The target was imidazole glycerol phosphate synthase subunit HisF.

Target sequence: MTTKRIIACLDVKDGNVVKGVNFLNLQLKGDPVSLASLYEEEGADEIVFLDITATIEARKALYNVIKDTASVLSIPLTVGGGIRTPDDVSMALRSGADKVSINTAAVESSQIVKKSAEEFGSQAVVVAIDVKKVSGNWIVFTKSGTYNTRLDAIKWAKKVEELGAGEILLTSIDRDGTRLGYDLELTRKIVDSVNIPVIASGGAGKMEHFYEVFSLAKADAALAAGIFHDGIIKIKDLKSYLSQKGIEVRM

Starting nanobody, numbered sequentially along the chain: DVQLVESGGGLVNPGGSLRLSCAASGRTIRNYLTGWFRQAPGKEREFVVAILPKGGTFDAVSLEGRFTISRDNAKNTVYLQINSLRPEDTAVYYCASTRRISLYTIGKPEGYDYWGQGTLVTVSS

The two are predicted to dock like this:
């Protein structure tokens, strides 16, 4: 029986959080460092920054935010979005990130996964896999879910493990933003196909969805963004609920 | 354990700026969440802005970024810079602090253990 992880994801652009938090009719805006620190206090096990910044000059703001966040967190920080080269991986990790998440670049040149794992260790390398069901098949998509790679999701998951990835961040494009629940069938098939941890993403809408993804799909971690930012689920309450249902979580 | 004293209130013209101070004593405030609230006549106390021990800030979105908090640990003092003042900003401004930090109470008076007596800001109409 392994401890399950709850992960809060923040979308970051130009060093700023794209969406604030809204609790009980009070809308608050905080910087990414503040939000990450408060999610840790609320009981998050890890933080993911998903960077959508478009320019090299604005990327320097991201590296400063990574440095500042790492200085205040005791939990792992993962940085994703725009990781193209081993130098991008190195810059994020040297700035203080514990892990990087690689998506499009891994599909386009899978050697980035192997080289990064050899240089920094598998534990620092997360491969993000975005999946959509197309004509009955689980297909990998890249470029923020817009490009059909024609890669089978199960085969790609096995390949990234072989290349040295330490974790898979699995997003169901079909469920993302719906709040109708994680894709349990997809998640279970990926979990059964690899021996590295799988983080479920896409579709969380209520506490029961977390229970299901852990108990039925056997995910090692579950990631959410909007449901936490909108105050629909408080992480402390979620962990109490999961513990009462027999899911092992760090309290 | 910590005492808070606000100062810097007064009468200002619309469009002006004002800096409020919150001097703390009894304990250093660098390990406290410190925030500013305000209360207009006949209304509930309203969250304005707060600063975390490690320097991060939260502000009420409805106030459109016109309110900036800062902290000077050497002087054990927190500041509120108010810009582009409007008549609607007329209120008693309170400094508050707590060691009990929670994302869900940062904007609520109930989340704060220690309160100053307030300083009046009046914006002429």
């Amino acid at each position: 029986m392994t401890t399950k992880r709850i992960i809060a994801c923040l979308d970051v652009k130009d060093g700023n959080v794209v969406k604030g938090v809204n609790f009980l009719n009070l809308q608050l805006k905080g910087d990414p460092v503040s939000l990450a620190s408060l999610y840790e206090e609320e009981g998050a096990d890890e933080i993911v920054f998903l960077d959508i910044t478009a320019t090299i000059e604005a990327r320097k703001a991201l590296y400063n935010v990574i440095k500042d966040t790492a200085s205040v967190l005791s939990i792992p920080l993962t940085v994703g979005g725009g990781i193209r080269t081993p130098d991008d991986v190195s810059m994020a990790l040297r700035s203080g990130a514990d892990k990087v998440s690689i998506n499009t670049a891994a599909v386009e040149s899978s050697q980035i996964v192997k080289k990064s794992a050899e240089e920094f260790g598998s534990q620092a390398v997360v491969v993000a896999i975005d999946v959509k069901k197309v004509s009955g098949n689980w297909i990998v998509f890249t470029k923020s879910g817009t490009y059909n790679t024609r890669l089978d999701a199960i085969k790609w998951a096995k390949k990234v493990e072989e290349l040295g990835a330490g974790e898979i961040l699995l997003t169901s494009i079909d469920r993302d933003g719906t709040r109708l629940g994680y894709d349990l069938e997809l998640t279970r098939k990926i979990v059964d196909s690899v021996n590295i941890p799988v983080i479920a993403s896409g579709g969380a809408g209520k506490m029961e969805h977390f229970y299901e993804v852990f108990s039925l799909a056997k995910a090692d971690a579950a990631l959410a963004a909007g449901i936490f930012h909108d105050g629909i689920i408080k992480i402390k309450d979620l962990k109490s609920y999961l513990s009462q249902k027999g899911i092992e979580v760090r309290m | 354990d910590v005492q808070l004293v606000e100062s810097g209130g007064g009468l200002v013209n619309p469009g002006g700026s004002l800096r409020l101070s919150c001097a703390a004593s009894g304990r250093t405030i660098r390990n406290y969440l410190t925030g500013w609230f305000r209360q207009a006549p006949g209304k509930e106390r309203e969250f304005v802005v707060a600063i975390l021990p490690k320097g991060g800030t939260f502000d009420a979105v409805s106030l459109e970024g016109r309110f900036t908090i800062s902290r000077d640990n050497a002087k054990n003092t927190v500041y509120l810079q108010i810009n582009s003042l409007r008549p609607e900003d007329t209120a008693v401004y309170y400094c508050a602090s707590t060691r009990r930090i929670s994302l869900y109470t940062i904007g609520k008076p109930e989340g704060y253990d220690y309160w100053g007596q307030g300083t009046l800001v009046t914006v002429s109409s």

Structures and outcomes alike were computed, not measured, and each effect reflects how a predicted interface was rated.

## Variant 1: D59E, I101R, Y104K

In the binder's CDR2, Asp59 made a backbone hydrogen bond with target Lys29. In CDR3, Ile101 grazed target Leu38, while Tyr104 lay against Phe23, Glu42 and Lys234. With these three swaps, the binder's predicted hold was weaker. No reliable pose emerged, and no single swap could be blamed.

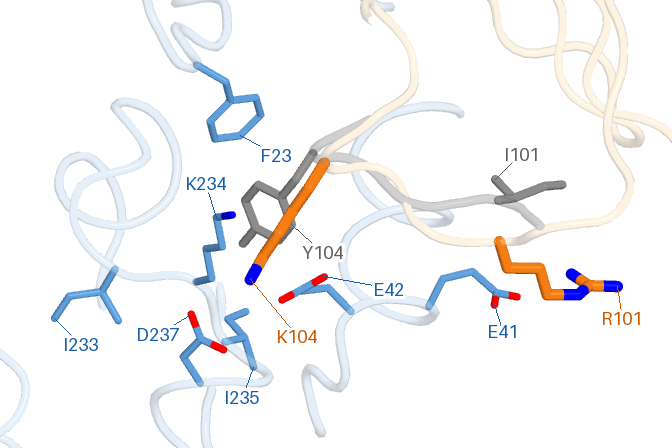
Y104K and I101R overlaid on the earlier pose near target Phe23, Glu42 and Lys234, with old side chains gray, new ones orange and target residues blue. Only one of the repeated predictions is pictured each time, with dashes for its possible hydrogen bonds; the text counts only contacts that most of the models share.

## Variant 2: L52E, I101L, Y104Q

Binder Leu52 rested on the target helix at Ser34 and Leu38. Its swap accompanied changes to Ile101, beside target Leu38, and Tyr104, against target Phe23, Glu42 and Lys234. This set underperformed the working design in prediction. The pose was uncertain; a charge beside Leu38 or the missing aromatic ring could have contributed.

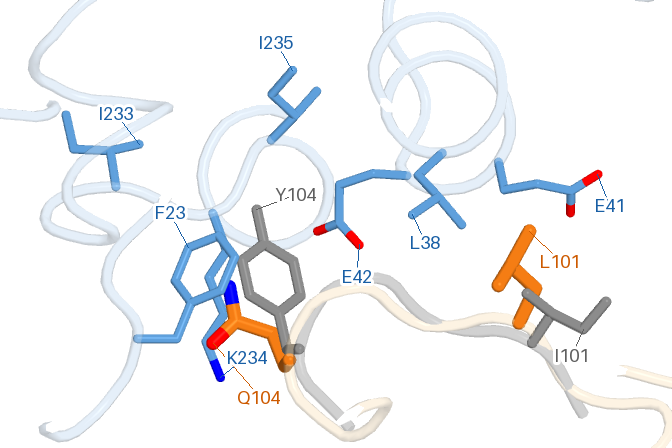
Y104Q and I101L overlaid on the earlier pose near target Phe23, Leu38 and Glu42.

## Variant 3: G56P

Binder Gly56, in CDR2, only brushed target Asp31 and Ser34. The G56P variant lost predicted affinity and had no dependable pose. Proline restricts the backbone and lacks an amide hydrogen, either of which may have disturbed this loop.

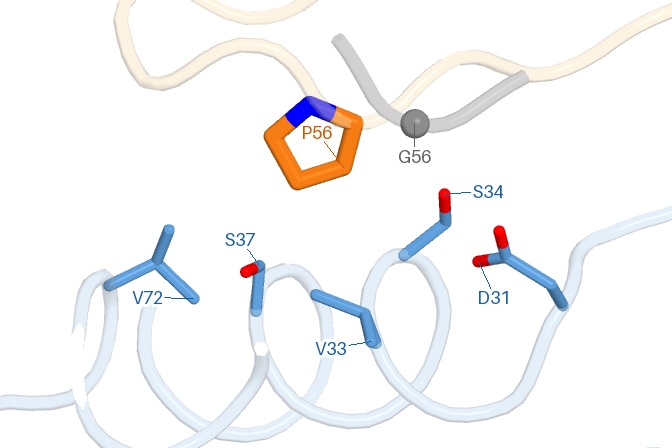
G56P near target Asp31, Val33 and Ser34.

## Variant 4: Y104N

This swap changed only binder Tyr104, which touched target Phe23, Glu42 and Lys234. The modelled hold was weaker, and the binder could not be placed reliably. Asparagine was probably too small and polar to replace a ring spanning two target loops and a helix.

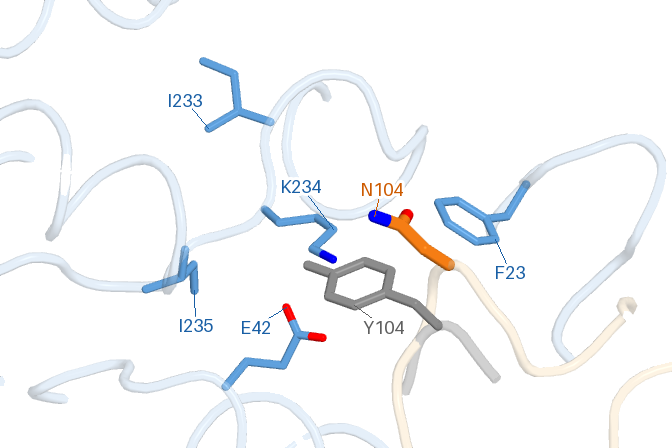
Y104N near target Phe23, Glu42 and Lys234.

## Variant 5: D59L

Binder Asp59 paired with target Lys29 through the backbone. D59L roughly matched the working design in prediction and was not kept. The pose shifted: Leu59 paired with target Gln27, binder Thr57 took over Lys29, and the backbone of binder Gly56 bonded to target Asp31. Backbone pairing needs no particular side chain, which may explain the tolerance.

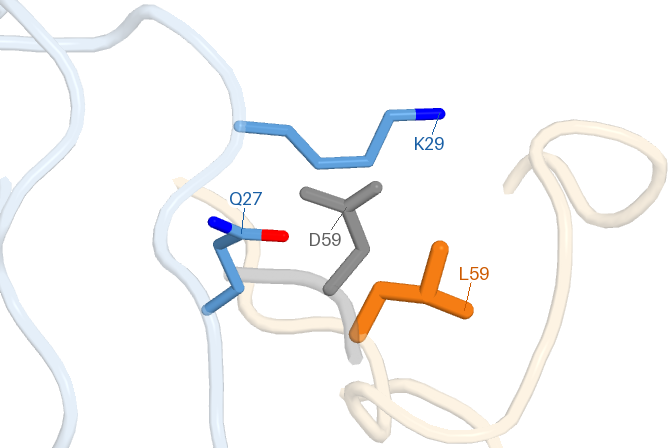
D59L beside target Gln27 and Lys29.

## Variant 6: Y104Q

Binder Tyr104, lying against target Phe23, Glu42 and Lys234, became glutamine with no other change. The variant lost predicted affinity and gave no trustworthy pose. Glutamine reaches farther than asparagine, so length alone apparently could not replace tyrosine's broad ring and hydroxyl.

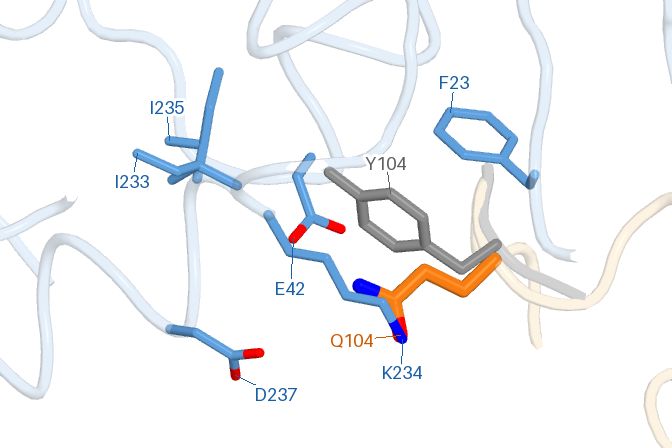
Y104Q overlaid on the earlier pose near target Phe23, Glu42 and Lys234.

## Variant 7: K54R

Binder Lys54, in CDR2, touched target Val72 and hydrogen-bonded to its backbone. With K54R the predicted hold was stronger, and this became the working design.

Arg54 lay against target Val33 and formed a salt bridge with Asp68, both in helices. Its flat guanidinium group, well suited to pairing with a carboxylate, probably supplied a better anchor. The pose also shifted, pairing binder Thr57 with target Lys29 and binder Asp59 with target Gln27. That arrangement had appeared with D59L without benefit, which pointed to the arginine's own contacts.

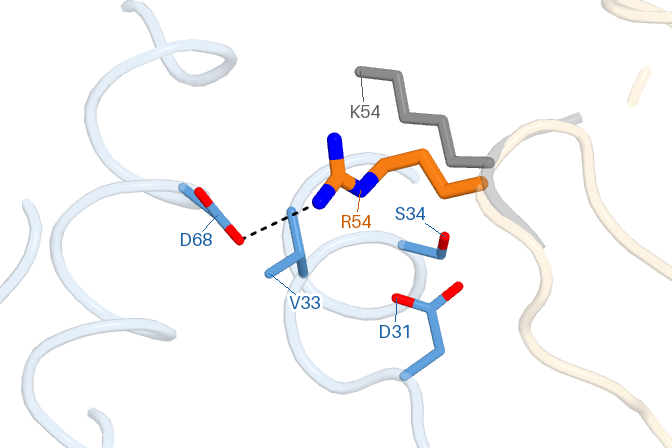
K54R near target Asp31, Val33 and Asp68, with the old binder overlaid on the new pose.

## Variant 8: T28P, R54I, F58N

Binder Thr28, in CDR1, had no lasting contact. Arg54 engaged target Val33 and Asp68, and Phe58, in CDR2, sat among target Phe23, Leu26, Leu28 and Leu38. The set fell far below the working design in prediction, with no credible pose. Losing a salt bridge and a hydrophobic anchor together was a plausible cause.

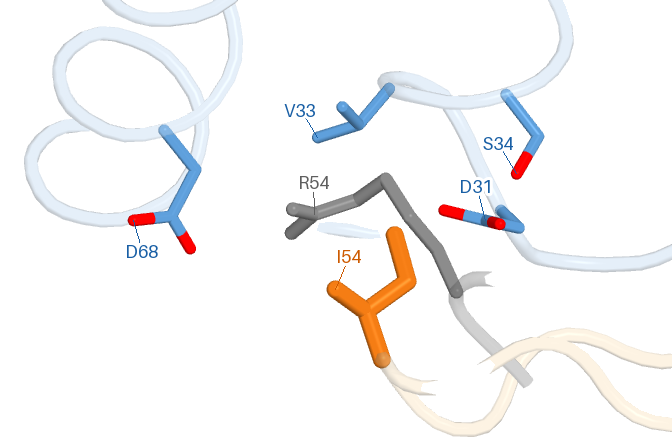
R54I near target Asp31, Val33 and Asp68.

## Variant 9: D59N

Binder Asp59 now paired with the backbone of target Gln27 and formed a salt bridge with Lys29. The D59N variant roughly kept its predicted affinity and was not adopted. Asn59 preserved the pairing, still touched Lys29 and added a hydrogen bond to the Gln27 backbone. The salt bridge therefore seemed dispensable.

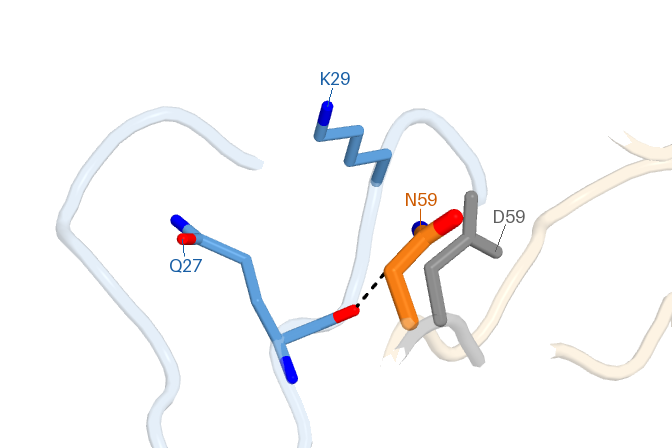
D59N beside target Gln27 and Lys29.

## Variant 10: D59L, I101P, S102G

Binder Asp59 engaged target Gln27 and Lys29, while Ile101 and Ser102 in CDR3 only skimmed target Leu38 and Glu42, respectively. The modelled hold was stronger, and all three swaps entered the working design.

Leu59 kept the backbone pairing, Pro101 settled against target Leu38, and Gly102 made no lasting contact. Binder Tyr104 gained a hydrogen bond to the backbone of target Phe228. Rigid proline followed by flexible glycine may have reshaped CDR3 favorably. D59L alone had been neutral in the starting design, but no swap was isolated here.

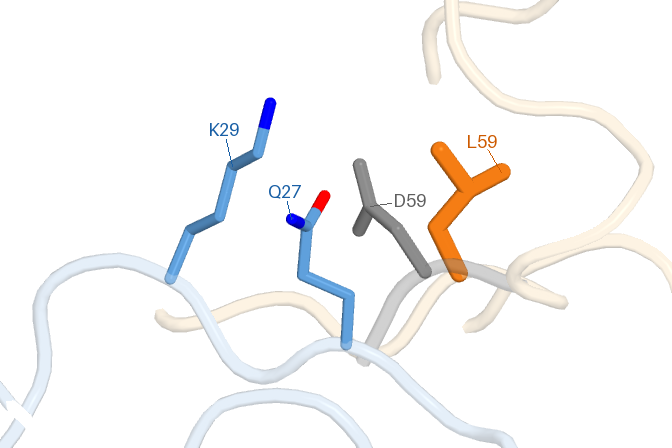
D59L beside target Gln27 and Lys29.

## Variant 11: R54K

Binder Arg54, touching target Val33 and salt-bridged to Asp68, reverted to lysine. The variant underperformed the working design in prediction. Lys54 returned to target Val72 and made no bridge. Since both residues are positive, arginine's reach and shape evidently mattered beyond its charge.

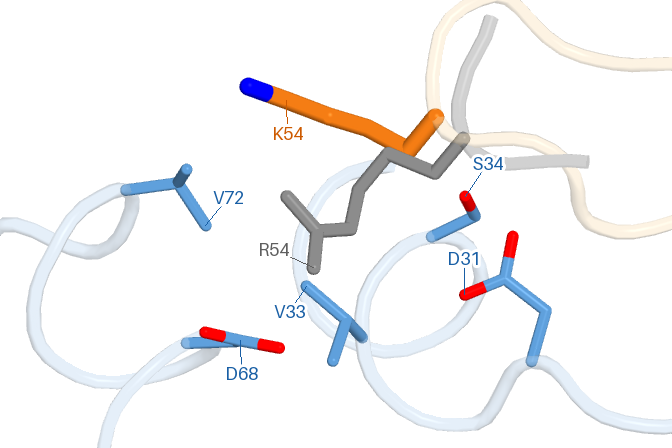
R54K near target Val33, Asp68 and Val72.

## Variant 12: T28P, R54K, L59D

Binder Thr28 had no regular partner, Arg54 held target Val33 and Asp68, and Leu59 paired with target Gln27. This variant lost predicted affinity. Pro28 stayed clear of the target, and Lys54 only grazed target Val72. The pose slid back toward the starting arrangement, with Asp59 replacing binder Thr57 as the partner of target Lys29. R54K had been detrimental alone and could have accounted for the decline.

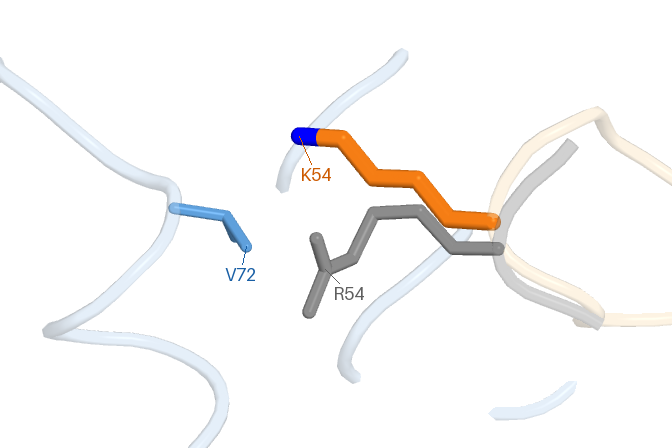
R54K near target Val72, with the old binder overlaid on the new pose.

## Variant 13: F58M, P101F, L103V

Binder Phe58 contacted target Leu26, Leu28 and Leu38. In CDR3, Pro101 rested on target Leu38, and Leu103 on Phe23, Leu38 and Tyr39. The predicted hold was far weaker, and no convincing pose was found. All three replacements were hydrophobic, suggesting that this patch also required the proper shapes.

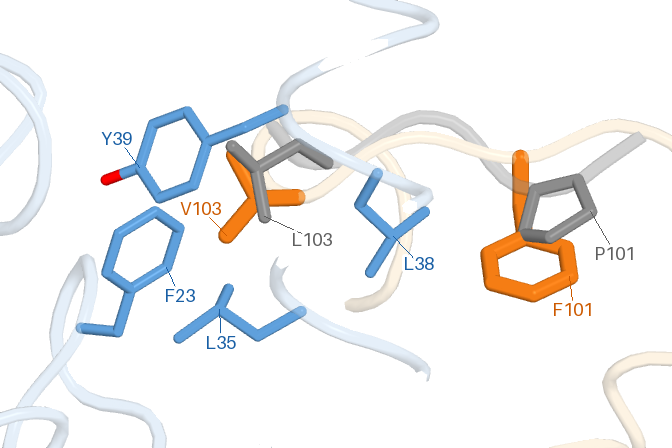
L103V and P101F overlaid on the earlier pose near target Phe23, Leu38 and Tyr39.

## Variant 14: G56D

Binder Gly56 hydrogen-bonded through its backbone to target Asp31. G56D outperformed the working design in prediction and replaced it. Asp56 touched target Gly30 and hydrogen-bonded to Ser34, and binder Phe58 regained contact with target Phe23.

The new bond probably outweighed any repulsion from nearby target Asp31. Binder Arg54 now bridged to Asp31 as well as Asp68, which may have eased that repulsion.

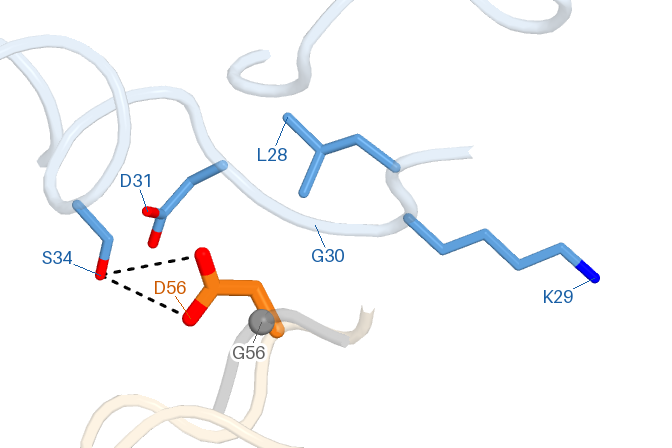
G56D near target Gly30, Asp31 and Ser34.

## Variant 15: R54G, G102Y, Y104W

Binder Arg54 bridged target Asp31 and Asp68, and Gly102 lightly touched Leu38. Tyr104 lay among target Leu24, Glu42, Gly231 and Lys234 and bonded to the Phe228 backbone. The variant lost much of its predicted affinity and had no reliable pose. Removing the salt bridges and crowding CDR3 were both possible causes, so tryptophan's own effect remained unknown.

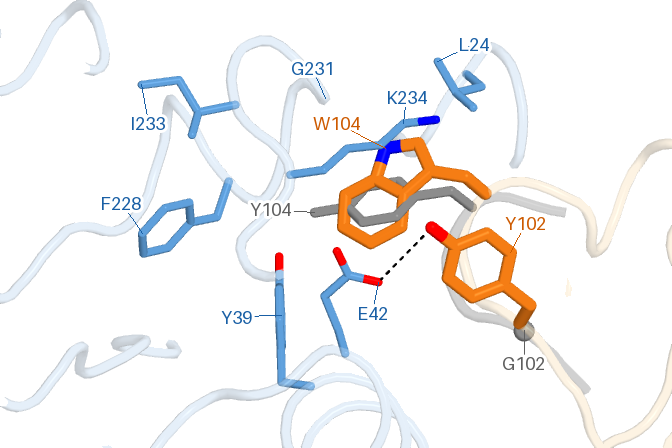
Y104W and G102Y near target Leu24, Glu42, Phe228 and Lys234.

## Variant 16: F58S

Binder Phe58 nestled against target Phe23, Leu26 and Leu28. With F58S, the modelled hold was far weaker. Ser58 reached only Leu28, probably leaving much of this hydrophobic patch uncovered. As a lone swap, it gave the clearest evidence for the importance of Phe58.

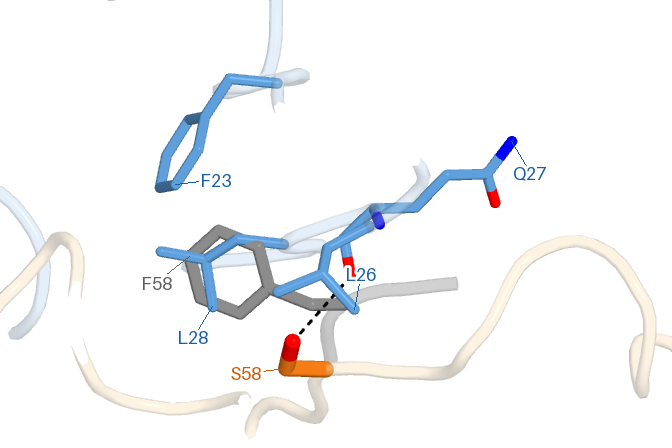
F58S near target Phe23, Leu26 and Leu28.

## Variant 17: D56L, F58Y, P101L

Binder Asp56 bonded to target Ser34, Phe58 covered Phe23, Leu26 and Leu28, and Pro101 met Leu38. The set fell far short of the working design in prediction, without a dependable pose. A lost hydrogen bond, a hydroxyl in a nonpolar site or a looser CDR3 could each have contributed.

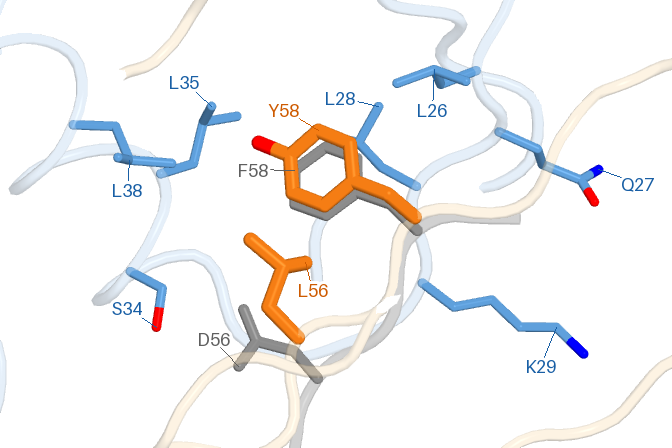
D56L and F58Y near target Leu26, Leu28 and Ser34.

## What the predictions favored

The best design was variant 14, carrying K54R, G56D, D59L, I101P and S102G. It was predicted to bind far better than the starting nanobody, with a confidently modelled interface.

Final sequence: DVQLVESGGGLVNPGGSLRLSCAASGRTIRNYLTGWFRQAPGKEREFVVAILPRGDTFLAVSLEGRFTISRDNAKNTVYLQINSLRPEDTAVYYCASTRRPGLYTIGKPEGYDYWGQGTLVTVSS

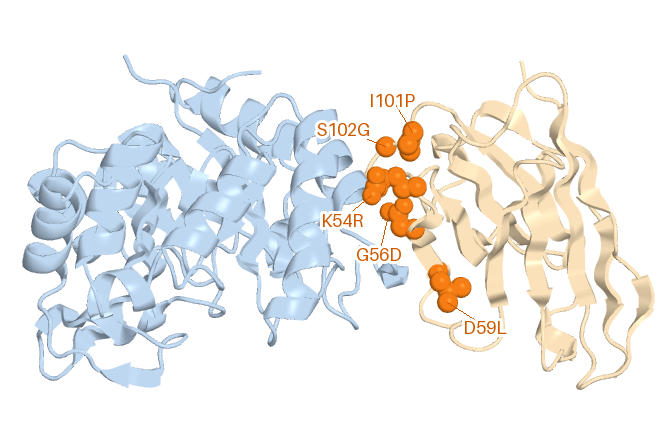
The whole final complex, with the target pale blue, the binder pale orange and side chains that differ from the start shown as orange spheres.

The predictions favored close-fitting hydrophobic side chains at the center: binder Phe58 on target Phe23, Leu26 and Leu28, and binder Leu103 on target Phe23, Leu38 and Tyr39. Binder Tyr104 extended this surface toward target Lys234 and bonded to the Phe228 backbone. The Pro101–Gly102 pair suited CDR3, although it, like Leu103, was never tested separately.

At the polar edge, the predictions favored arginine at binder position 54, facing target Asp31 and Asp68, and aspartate at 56, bonding to target Ser34. Binder residues 57, 59 and 61 paired through their backbones with target Lys29, Gln27 and Asn25, and position 59 tolerated aspartate, asparagine or leucine.

By these predictions, the swaps to avoid were lysine at 54, proline at 56, a small polar residue such as serine at 58, and asparagine or glutamine in place of the tyrosine at 104.